Target, dihydroneopterin aldolase from Alphaproteobacteria: MRNFGQITGHRIVFKQLSFPVSIGVLPHEREGQQQLLIDLEIELRPDMPDPQEDVAKVLNYDGIRGRIVALAQAKHHNLLESLGRELLSIFEDERDIIRVRLSVQKPDVYADIAAVGYEIDYAWDR

Starting design, a 94-residue minibinder: DPFLRRLLRFIVRRYGRRVPPRQRIALDNVRRALRRARANGGRLAQEEQGFALRQLARALTFSRRAYRQFLAIVARYPGNPRRAQAAFRRLMAQ

Computed backbone of the complex, before any changes:
Amino acid sequence: MRNFGQITGHRIVFKQLSFPVSIGVLPHEREGQQQLLIDLEIELRPDMPDPQEDVAKVLNYDGIRGRIVALAQAKHHNLLESLGRELLSIFEDERDIIRVRLSVQKPDVYADIAAVGYEIDYAWDR
Amino acid sequence: DPFLRRLLRFIVRRYGRRVPPRQRIALDNVRRALRRARANGGRLAQEEQGFALRQLARALTFSRRAYRQFLAIVARYPGNPRRAQAAFRRLMAQ
């Protein structure tokens, strides 16, 4: 048996997480909800162990998804930037997470643009 | 000329009852846009026009590809509600 290499990077990826939120400063944005899109890349520490088929040994991404939705829906947000910065708090206590790329997007602002968004690259010194 | 208001109202009146529960937020946003337009001389505010179009596309029951076709219909027939309505009827028949 030969060892052909090793894993050098581990990421959990959310693609196009979509749900309604109350966001924006325009009159029509204050009166109702609109869809928010989230792209999220969660980088884990490079020495993540083999989970050996044990779900308890992997990042609970369903729990992270639930907290994202709950935080975003808890109140009105004026700006994508403010919401994006608040969402970073979800990862503070997750010691295996070393970096995230978070994109928060409004898909319904313009008829001729697929989405307008704000994107954060954030790293913890863990 | 409130072309956009007339088109949105036509579609909501003719197809609004077909909107599924999961798309109700989008339909409500279009109805609110129409209410605002009535209070504003029959015109949607400039900053609301793209939003209202996107909300209507989202409210309709057809595929993601089809909602892009709806937006293309609006762009193709500016100021001509009868041609836009006819094209939309053909899209909904698919």
């Amino acid at each position: 048996m030969r060892n052909f290499g090793q894993i050098t990077g581990h990421r959990i990826v959310f693609k196009q997480l979509s749900f309604p939120v109350s966001i924006g400063v325009l009159p029509h944005e204050r009166e109702g909800q609109q869809q928010l899109l989230i792209d999220l890349e969660i980088e884990l520490r490079p020495d993540m162990p083999d989970p050996q088929e044990d779900v308890a040994k992997v990042l609970n991404y369903d729990g992270i998804r639930g907290r994202i939705v709950a935080l975003a829906q808890a109140k009105h947000h004026n700006l994508l930037e403010s919401l994006g910065r608040e969402l970073l708090s979800i990862f503070e206590d997750e010691r295996d997470i070393i970096r995230v790329r978070l994109s928060v997007q409004k898909p319904d602002v313009y008829a001729d643009i697929a989405a307008v968004g704000y994107e954060i690259d954030y790293a913890w010194d863990r | 000329d409130p072309f956009l208001r007339r088109l949105l109202r036509f579609i909501v009146r003719r197809y609004g009852r077909r909107v599924p529960p999961r798309q109700r937020i989008a339909l409500d946003n279009v109805r609110r846009a129409l209410r605002r337009a009535r209070a504003n001389g029959g015109r949607l505010a400039q900053e609301e026009q793209g939003f209202a179009l996107r909300q209507l596309a989202r409210a309709l029951t057809f595929s993601r590809r089809a909602y892009r076709q709806f937006l293309a219909i609006v762009a193709r027939y500016p100021g001509n509600p009868r041609r836009a309505q006819a094209a939309f009827r053909r899209l909904m028949a698919q």

The site on the target has two parts. One comprises Pro20, Leu26, His28 and the stretch from Glu31 to Gln35, and the other is a loop running from Pro107 to Ala114. From helix 2 of the binder, Ile25 rests against target Pro20 and Gln33, Asn29 hydrogen bonds to the Gln33 backbone, and Arg32 and Arg36 meet Glu31. Helix 3 spans both parts of the site through binder Glu47, Glu48, Phe51, Arg54, Gln55 and Arg58.

All structures and outcomes described here are computational predictions, and none comes from an experiment. Each mutant is made from the best design so far and compared with it.

## Mutant 1

Changing glutamate 48 to glutamine, in helix 3, gives a mutant that scores far below the starting design. Glu48 lies against target His28, and with glutamine the binder can no longer be placed reliably. The two side chains are nearly the same size, which suggests that the negative charge matters.

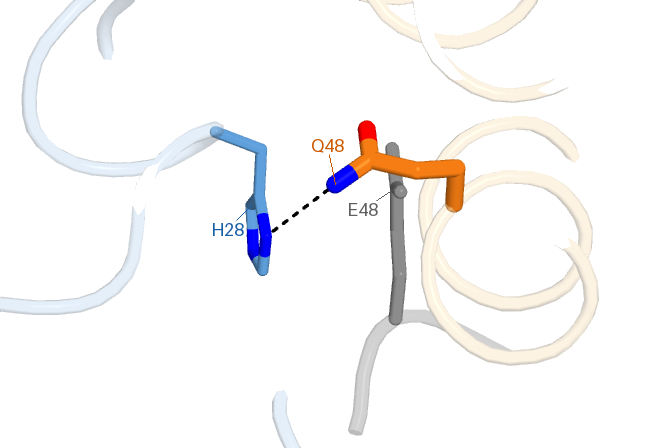
Glutamate 48 to glutamine beside target His28, with the old side chain in gray, the new one in orange and the target in blue. In every panel, a dashed line is a polar contact in that particular model; some don't hold up in repeat predictions, and the text doesn't count them.

## Mutant 2

Mutating arginine 54 to phenylalanine, also in helix 3, is computed to be strongly unfavorable. Arg54 contacts target Asp108 and Ala111 and hydrogen bonds to the backbone of Tyr110 and Ile113. A phenyl ring cannot donate such bonds, which may be why no convincing complex emerges.

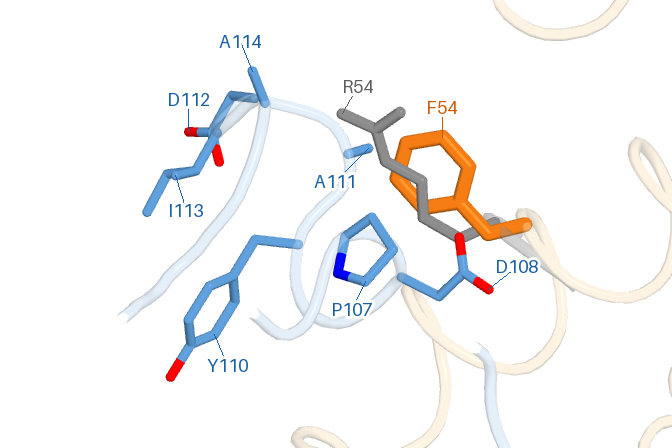
Arginine 54 to phenylalanine at the target loop, including Asp108, Tyr110, Ala111 and Ile113.

## Mutant 3

This mutant combines arginine 32 to proline in helix 2, glutamate 48 to alanine in helix 3 and leucine 71 to asparagine in helix 4. It ranks far worse, and its position on the target is uncertain. Originally Arg32 touches target Glu31 and Glu48 touches His28, while Leu71 has no consistent partner. Proline could disrupt the helix, and alanine removes the charge at position 48, but the effects cannot be separated.

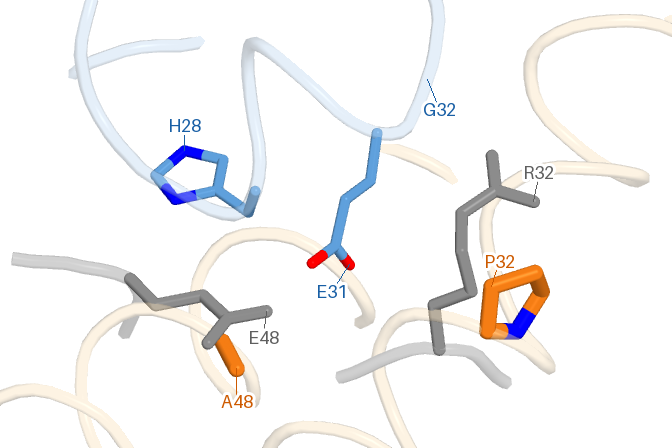
Arginine 32 to proline and glutamate 48 to alanine, with target His28, Glu31 and Gly32.

## Mutant 4

With glycine 50 to arginine in helix 3, the design ranks worse. Gly50 only grazes target Asp108 through Ala111, whereas the arginine lies against Tyr110, and binder Arg32 gains a hydrogen bond to the backbone of target Glu31. These added contacts do not explain the decline, although a bulky residue may be hard to accommodate so near the loop.

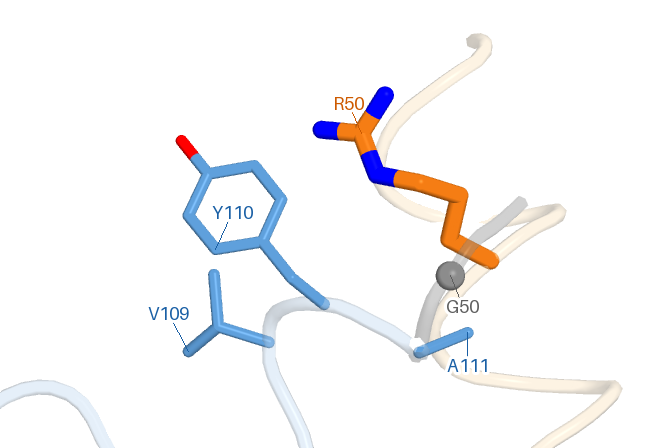
Glycine 50 to arginine, with target Val109, Tyr110 and Ala111.

## Mutant 5

Arginine 36 to tryptophan in helix 2 accompanies glutamate 47 to leucine and glutamine 55 to tyrosine in helix 3. The mutant scores far below the starting design and has no dependable binding mode. Before the change, Arg36 contacts target His28 and forms a salt bridge with Glu31, Glu47 rests on target Leu26, and Gln55 hydrogen bonds to target Asp108. More hydrophobic side chains plausibly suit this largely polar surface less well, though no single mutation can be blamed.

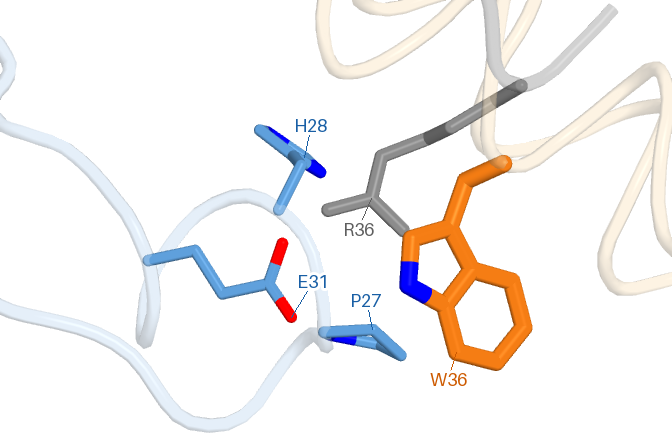
Arginine 36 to tryptophan, with target Pro27, His28 and Glu31.

## Mutant 6

Together, arginine 36 to lysine, glutamate 48 to asparagine and glycine 50 to phenylalanine are computed to be highly unfavorable. The prediction does not settle on a complex. Lysine keeps the charge that pairs with target Glu31 but has less reach, asparagine removes the acid beside target His28, and phenylalanine adds bulk near the target loop. Any of these could contribute.

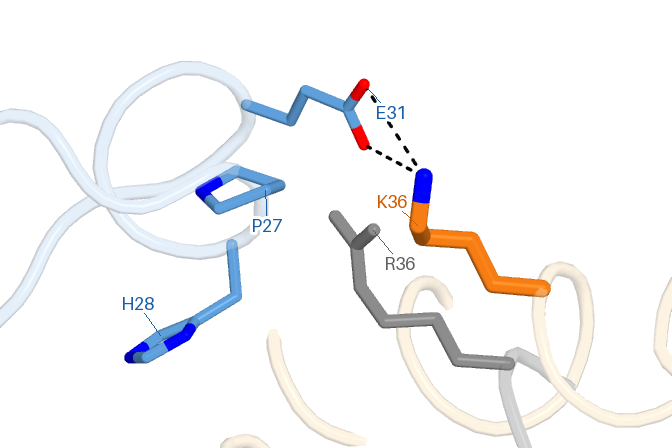
Arginine 36 to lysine, with target Pro27, His28 and Glu31.

## Mutant 7

The mutations are leucine 56 to alanine in helix 3, alanine 72 to arginine in helix 4 and proline 78 to arginine in a loop. The mutant ranks better and becomes the best design so far, so all three are carried forward. None of these positions holds a stable contact with the target before or after. The interface therefore does not explain the gain, which might reflect the binder's fold or overall charge.

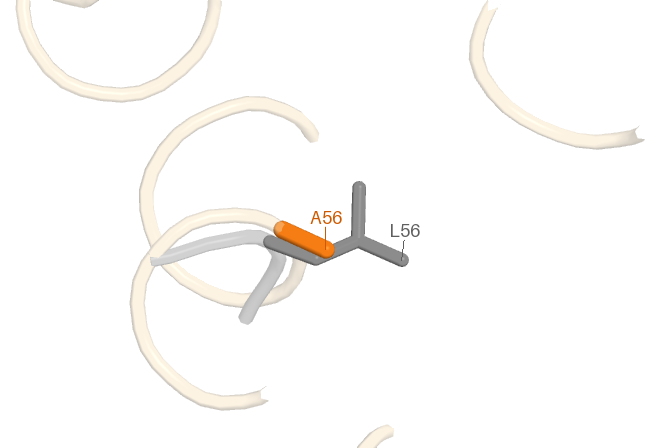
Leucine 56 to alanine, with no target residue near enough to be drawn.

## Mutant 8

Shortening glutamate 48 to aspartate is computed to be unfavorable. The complex persists, but Asp48 scarcely reaches target His28. Binder Glu47, Phe51 and Arg58 lose their packing against target Leu26, Gln34 and Asp108, respectively, while binder Tyr67 and Leu71 gain contact with target Ala111. Alongside the larger loss with glutamine, this suggests that position 48 needs both the charge and the length of glutamate.

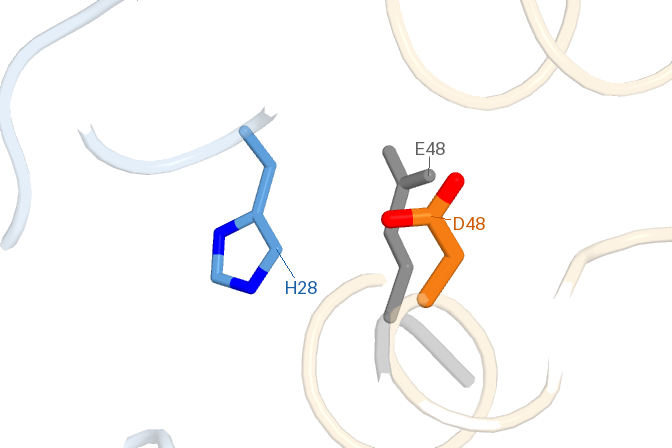
Glutamate 48 to aspartate beside target His28.

## Mutant 9

A mutant carrying isoleucine 25 to leucine in helix 2, phenylalanine 51 to tyrosine in helix 3 and tyrosine 67 to valine in helix 4 ranks far worse. Leu25 keeps the contacts with target Pro20 and Gln33. Tyr51 retains target His28 and Asp108 but loses Gln34, and position 67 trades a marginal contact with target Asp108 for one with Ala111.

Elsewhere, binder Arg54 gives up its hydrogen bonds to the backbone of target Tyr110, Ala111 and Ile113 and forms a salt bridge with Asp108. That exchange may be costly, despite new packing of binder Leu53 and Leu71 against target Ala111. Which mutation causes it is unresolved.

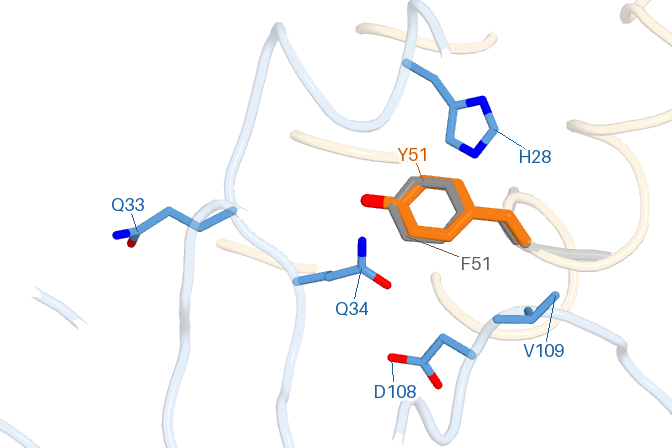
Phenylalanine 51 to tyrosine, with target residues including His28, Gln34 and Asp108.

## Mutant 10

Changing tyrosine 67 to leucine leaves the ranking about the same, and the mutation is not kept. The faint contact with target Asp108 disappears. Binder Arg54 gains a salt bridge with Asp108 but loses its bond to the target Ala111 backbone, binder Leu71 meets Ala111, and binder Arg58 stops packing against Asp108. These shifts may roughly cancel.

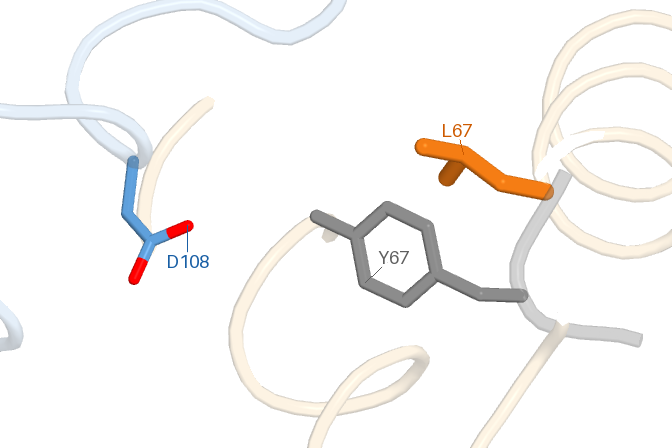
Tyrosine 67 to leucine near target Asp108.

## Mutant 11

With arginine 5 to tyrosine in helix 1, the mutant scores above the best design so far and replaces it. Neither residue contacts the target consistently. In helix 4, however, Tyr67 now packs against target Ala111 and hydrogen bonds to its backbone, and Leu71 also meets Ala111. Binder Arg58 loses its packing against target Asp108 but keeps the salt bridge. The benefit appears indirect, perhaps arising from how the helices settle together. Similar helix 4 contacts appear in mutant 8, so they do not guarantee a gain.

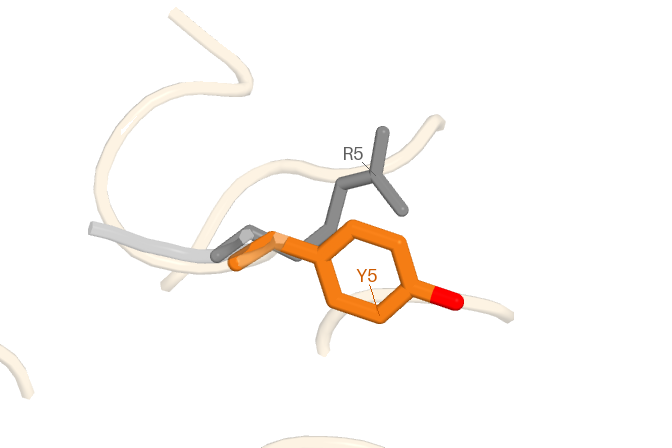
Arginine 5 to tyrosine, with no target residue close enough to appear.

## Mutant 12

Combining isoleucine 25 to leucine, arginine 54 to isoleucine and arginine 58 to threonine is computed to be strongly unfavorable. Leu25 again preserves its contacts. Ile54 still touches target Asp108 and Ala111 but lacks the hydrogen bonds that Arg54 now makes to the backbone of Pro107, Tyr110, Ala111 and Ile113. One turn along helix 3, Thr58 loses both the contact with target Gln35 and the salt bridge with Asp108, and binder Tyr67 no longer packs against Ala111. The lost polar interactions are a likely cause, though their shares are unknown.

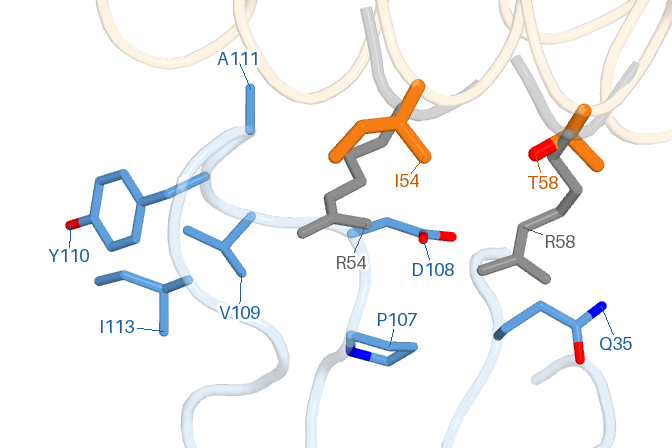
Arginine 54 to isoleucine and arginine 58 to threonine, with target Gln35 and loop residues including Asp108 and Ala111.

## Mutant 13

Arginine 36 to phenylalanine, arginine 54 to methionine and tyrosine 67 to phenylalanine give a mutant that scores far below the best design so far. Phe36 lies against target Pro27, His28 and Glu31, Met54 against Asp108 and Ala111, and Phe67 against Ala111. Packing thus survives, while the salt bridge from position 36 and the hydrogen bonds from positions 54 and 67 vanish. As a group, these mutations suggest that nonpolar contact cannot replace polar pairing here.

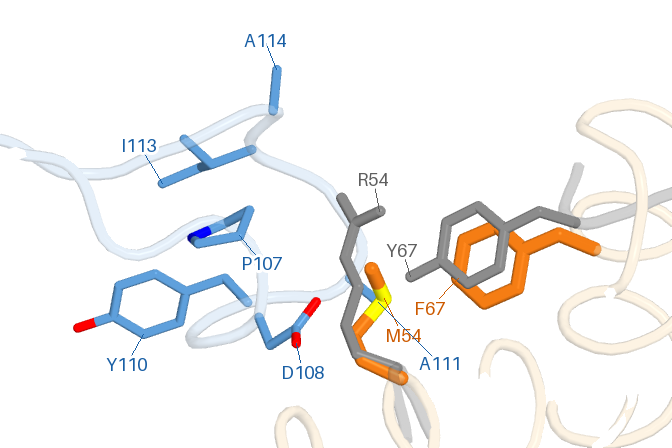
Arginine 54 to methionine and tyrosine 67 to phenylalanine, with target residues including Asp108, Tyr110 and Ala111.

## Mutant 14

The single mutation of arginine 6 to aspartate, in helix 1, ranks far worse. Position 6 has no lasting target contact in either form. Nevertheless, binder Tyr67 and Leu71 lose their hold on target Ala111, while binder Arg58 regains packing against target Asp108. Reversing the charge, with a residue that favors helices less, may disturb the fold that positions helix 4.

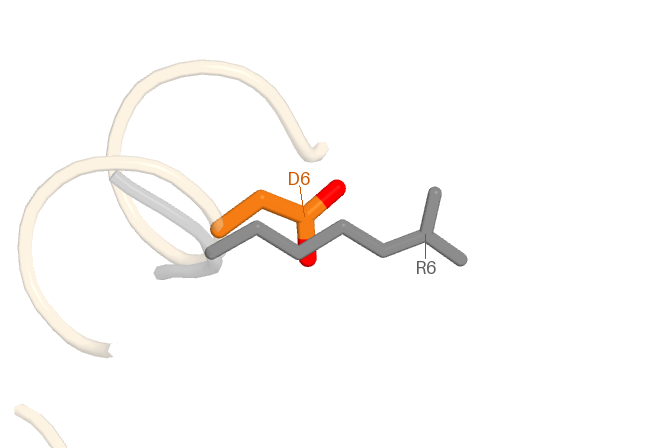
Arginine 6 to aspartate, with no target residue within drawing range.

## Mutant 15

Mutating arginine 54 to asparagine is computed to be unfavorable. Asn54 touches target Asp108 and hydrogen bonds to the backbone of Asp108 and Tyr110, but the bonds to Pro107, Ala111 and Ile113 are gone. Binder Tyr67 also loses its packing against Ala111. A short amide seems to do part of arginine's job, consistent with a milder penalty than that of phenylalanine in mutant 2.

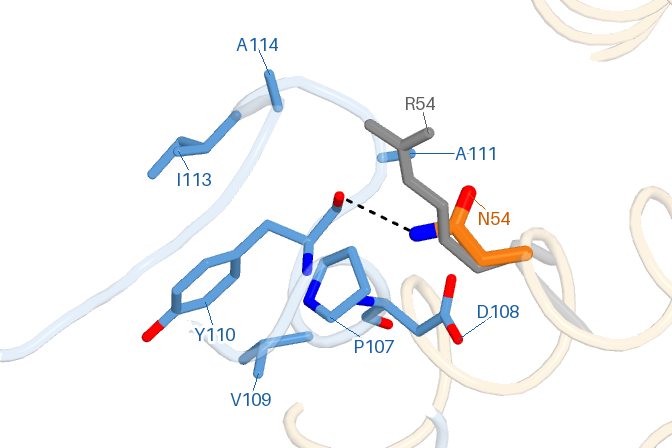
Arginine 54 to asparagine, with target residues including Pro107, Asp108, Tyr110 and Ile113.

## Mutant 16

This mutant joins asparagine 29 to histidine in helix 2 with glutamate 48 to histidine and arginine 54 to tyrosine in helix 3. It ranks far worse, with no trustworthy placement on the target. The original residues engage the target's Gln33 backbone, His28 and loop backbone, respectively, so both parts of the site are affected. Positions 48 and 54 are each sensitive alone, which leaves the effect of His29 unknown.

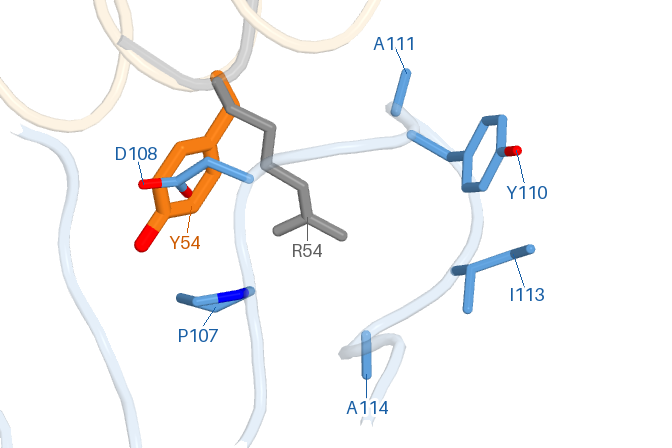
Arginine 54 to tyrosine, with the mutant laid onto the earlier design's pose near target Asp108, Tyr110, Ala111 and Ile113.

## Mutant 17

With glycine 16 to alanine in helix 1, glutamate 48 to leucine and tyrosine 67 to phenylalanine, the mutant scores far below the best design so far. Its complex is too uncertain for contacts to be assigned. Gly16 has no regular target partner, leucine removes the acid beside target His28, and phenylalanine lacks the hydroxyl available for bonding to target Ala111. Earlier mutants make position 48 a reasonable suspect, although this one does not isolate it.

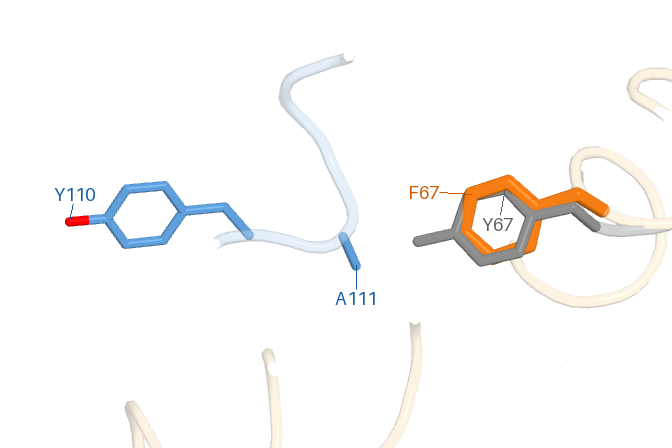
Tyrosine 67 to phenylalanine, with target Tyr110 and Ala111.

## Final design

Mutant 11 is the best overall and ranks far better than the starting design, with a confidently predicted interface. It carries arginine 5 to tyrosine, leucine 56 to alanine, alanine 72 to arginine and proline 78 to arginine.

Final sequence: DPFLYRLLRFIVRRYGRRVPPRQRIALDNVRRALRRARANGGRLAQEEQGFALRQAARALTFSRRAYRQFLRIVARYRGNPRRAQAAFRRLMAQ

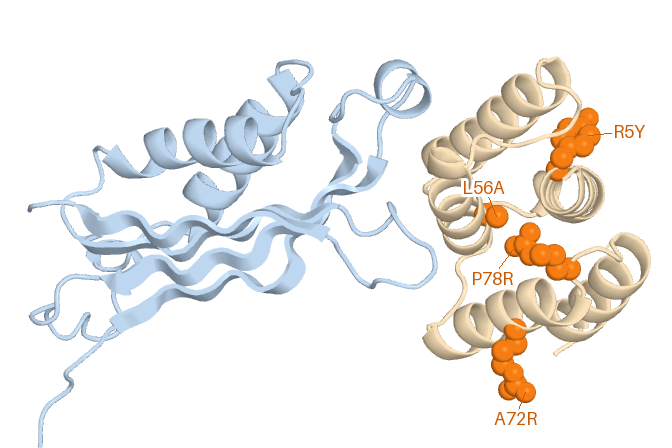
The final complex, with the target in pale blue, the binder in pale orange and the side chains that differ from the start as orange spheres.

## What the target wants from a binder

The predictions most clearly favor two residues on binder helix 3. Position 54 calls for arginine, a long hydrogen bond donor that reaches the target backbone between Pro107 and Ile113. Position 48 calls for glutamate, apparently for both its charge and its reach toward target His28. Nearby, glycine is preferred to arginine at binder position 50.

The favored design also pairs binder Arg36 and Arg58 with target Glu31 and Asp108, and uses the amides of Asn29 and Gln55 to bond to target Gln33 and Asp108. Binder Ile25 and Phe51 supply hydrophobic packing, with further contact from Arg32 and Glu47. These positions change only in combination, so their individual requirements are less certain. Binder Tyr67 and Leu71 extend the interface to target Ala111, although leucine at position 67 is neutral in an earlier design.

The predictions argue against neutralizing or shortening Glu48, replacing Arg54, exchanging polar interface residues for hydrophobic ones, and placing aspartate at binder position 6. They favor keeping the polar interface intact and seeking gains at positions that do not contact the target, where all the retained mutations lie.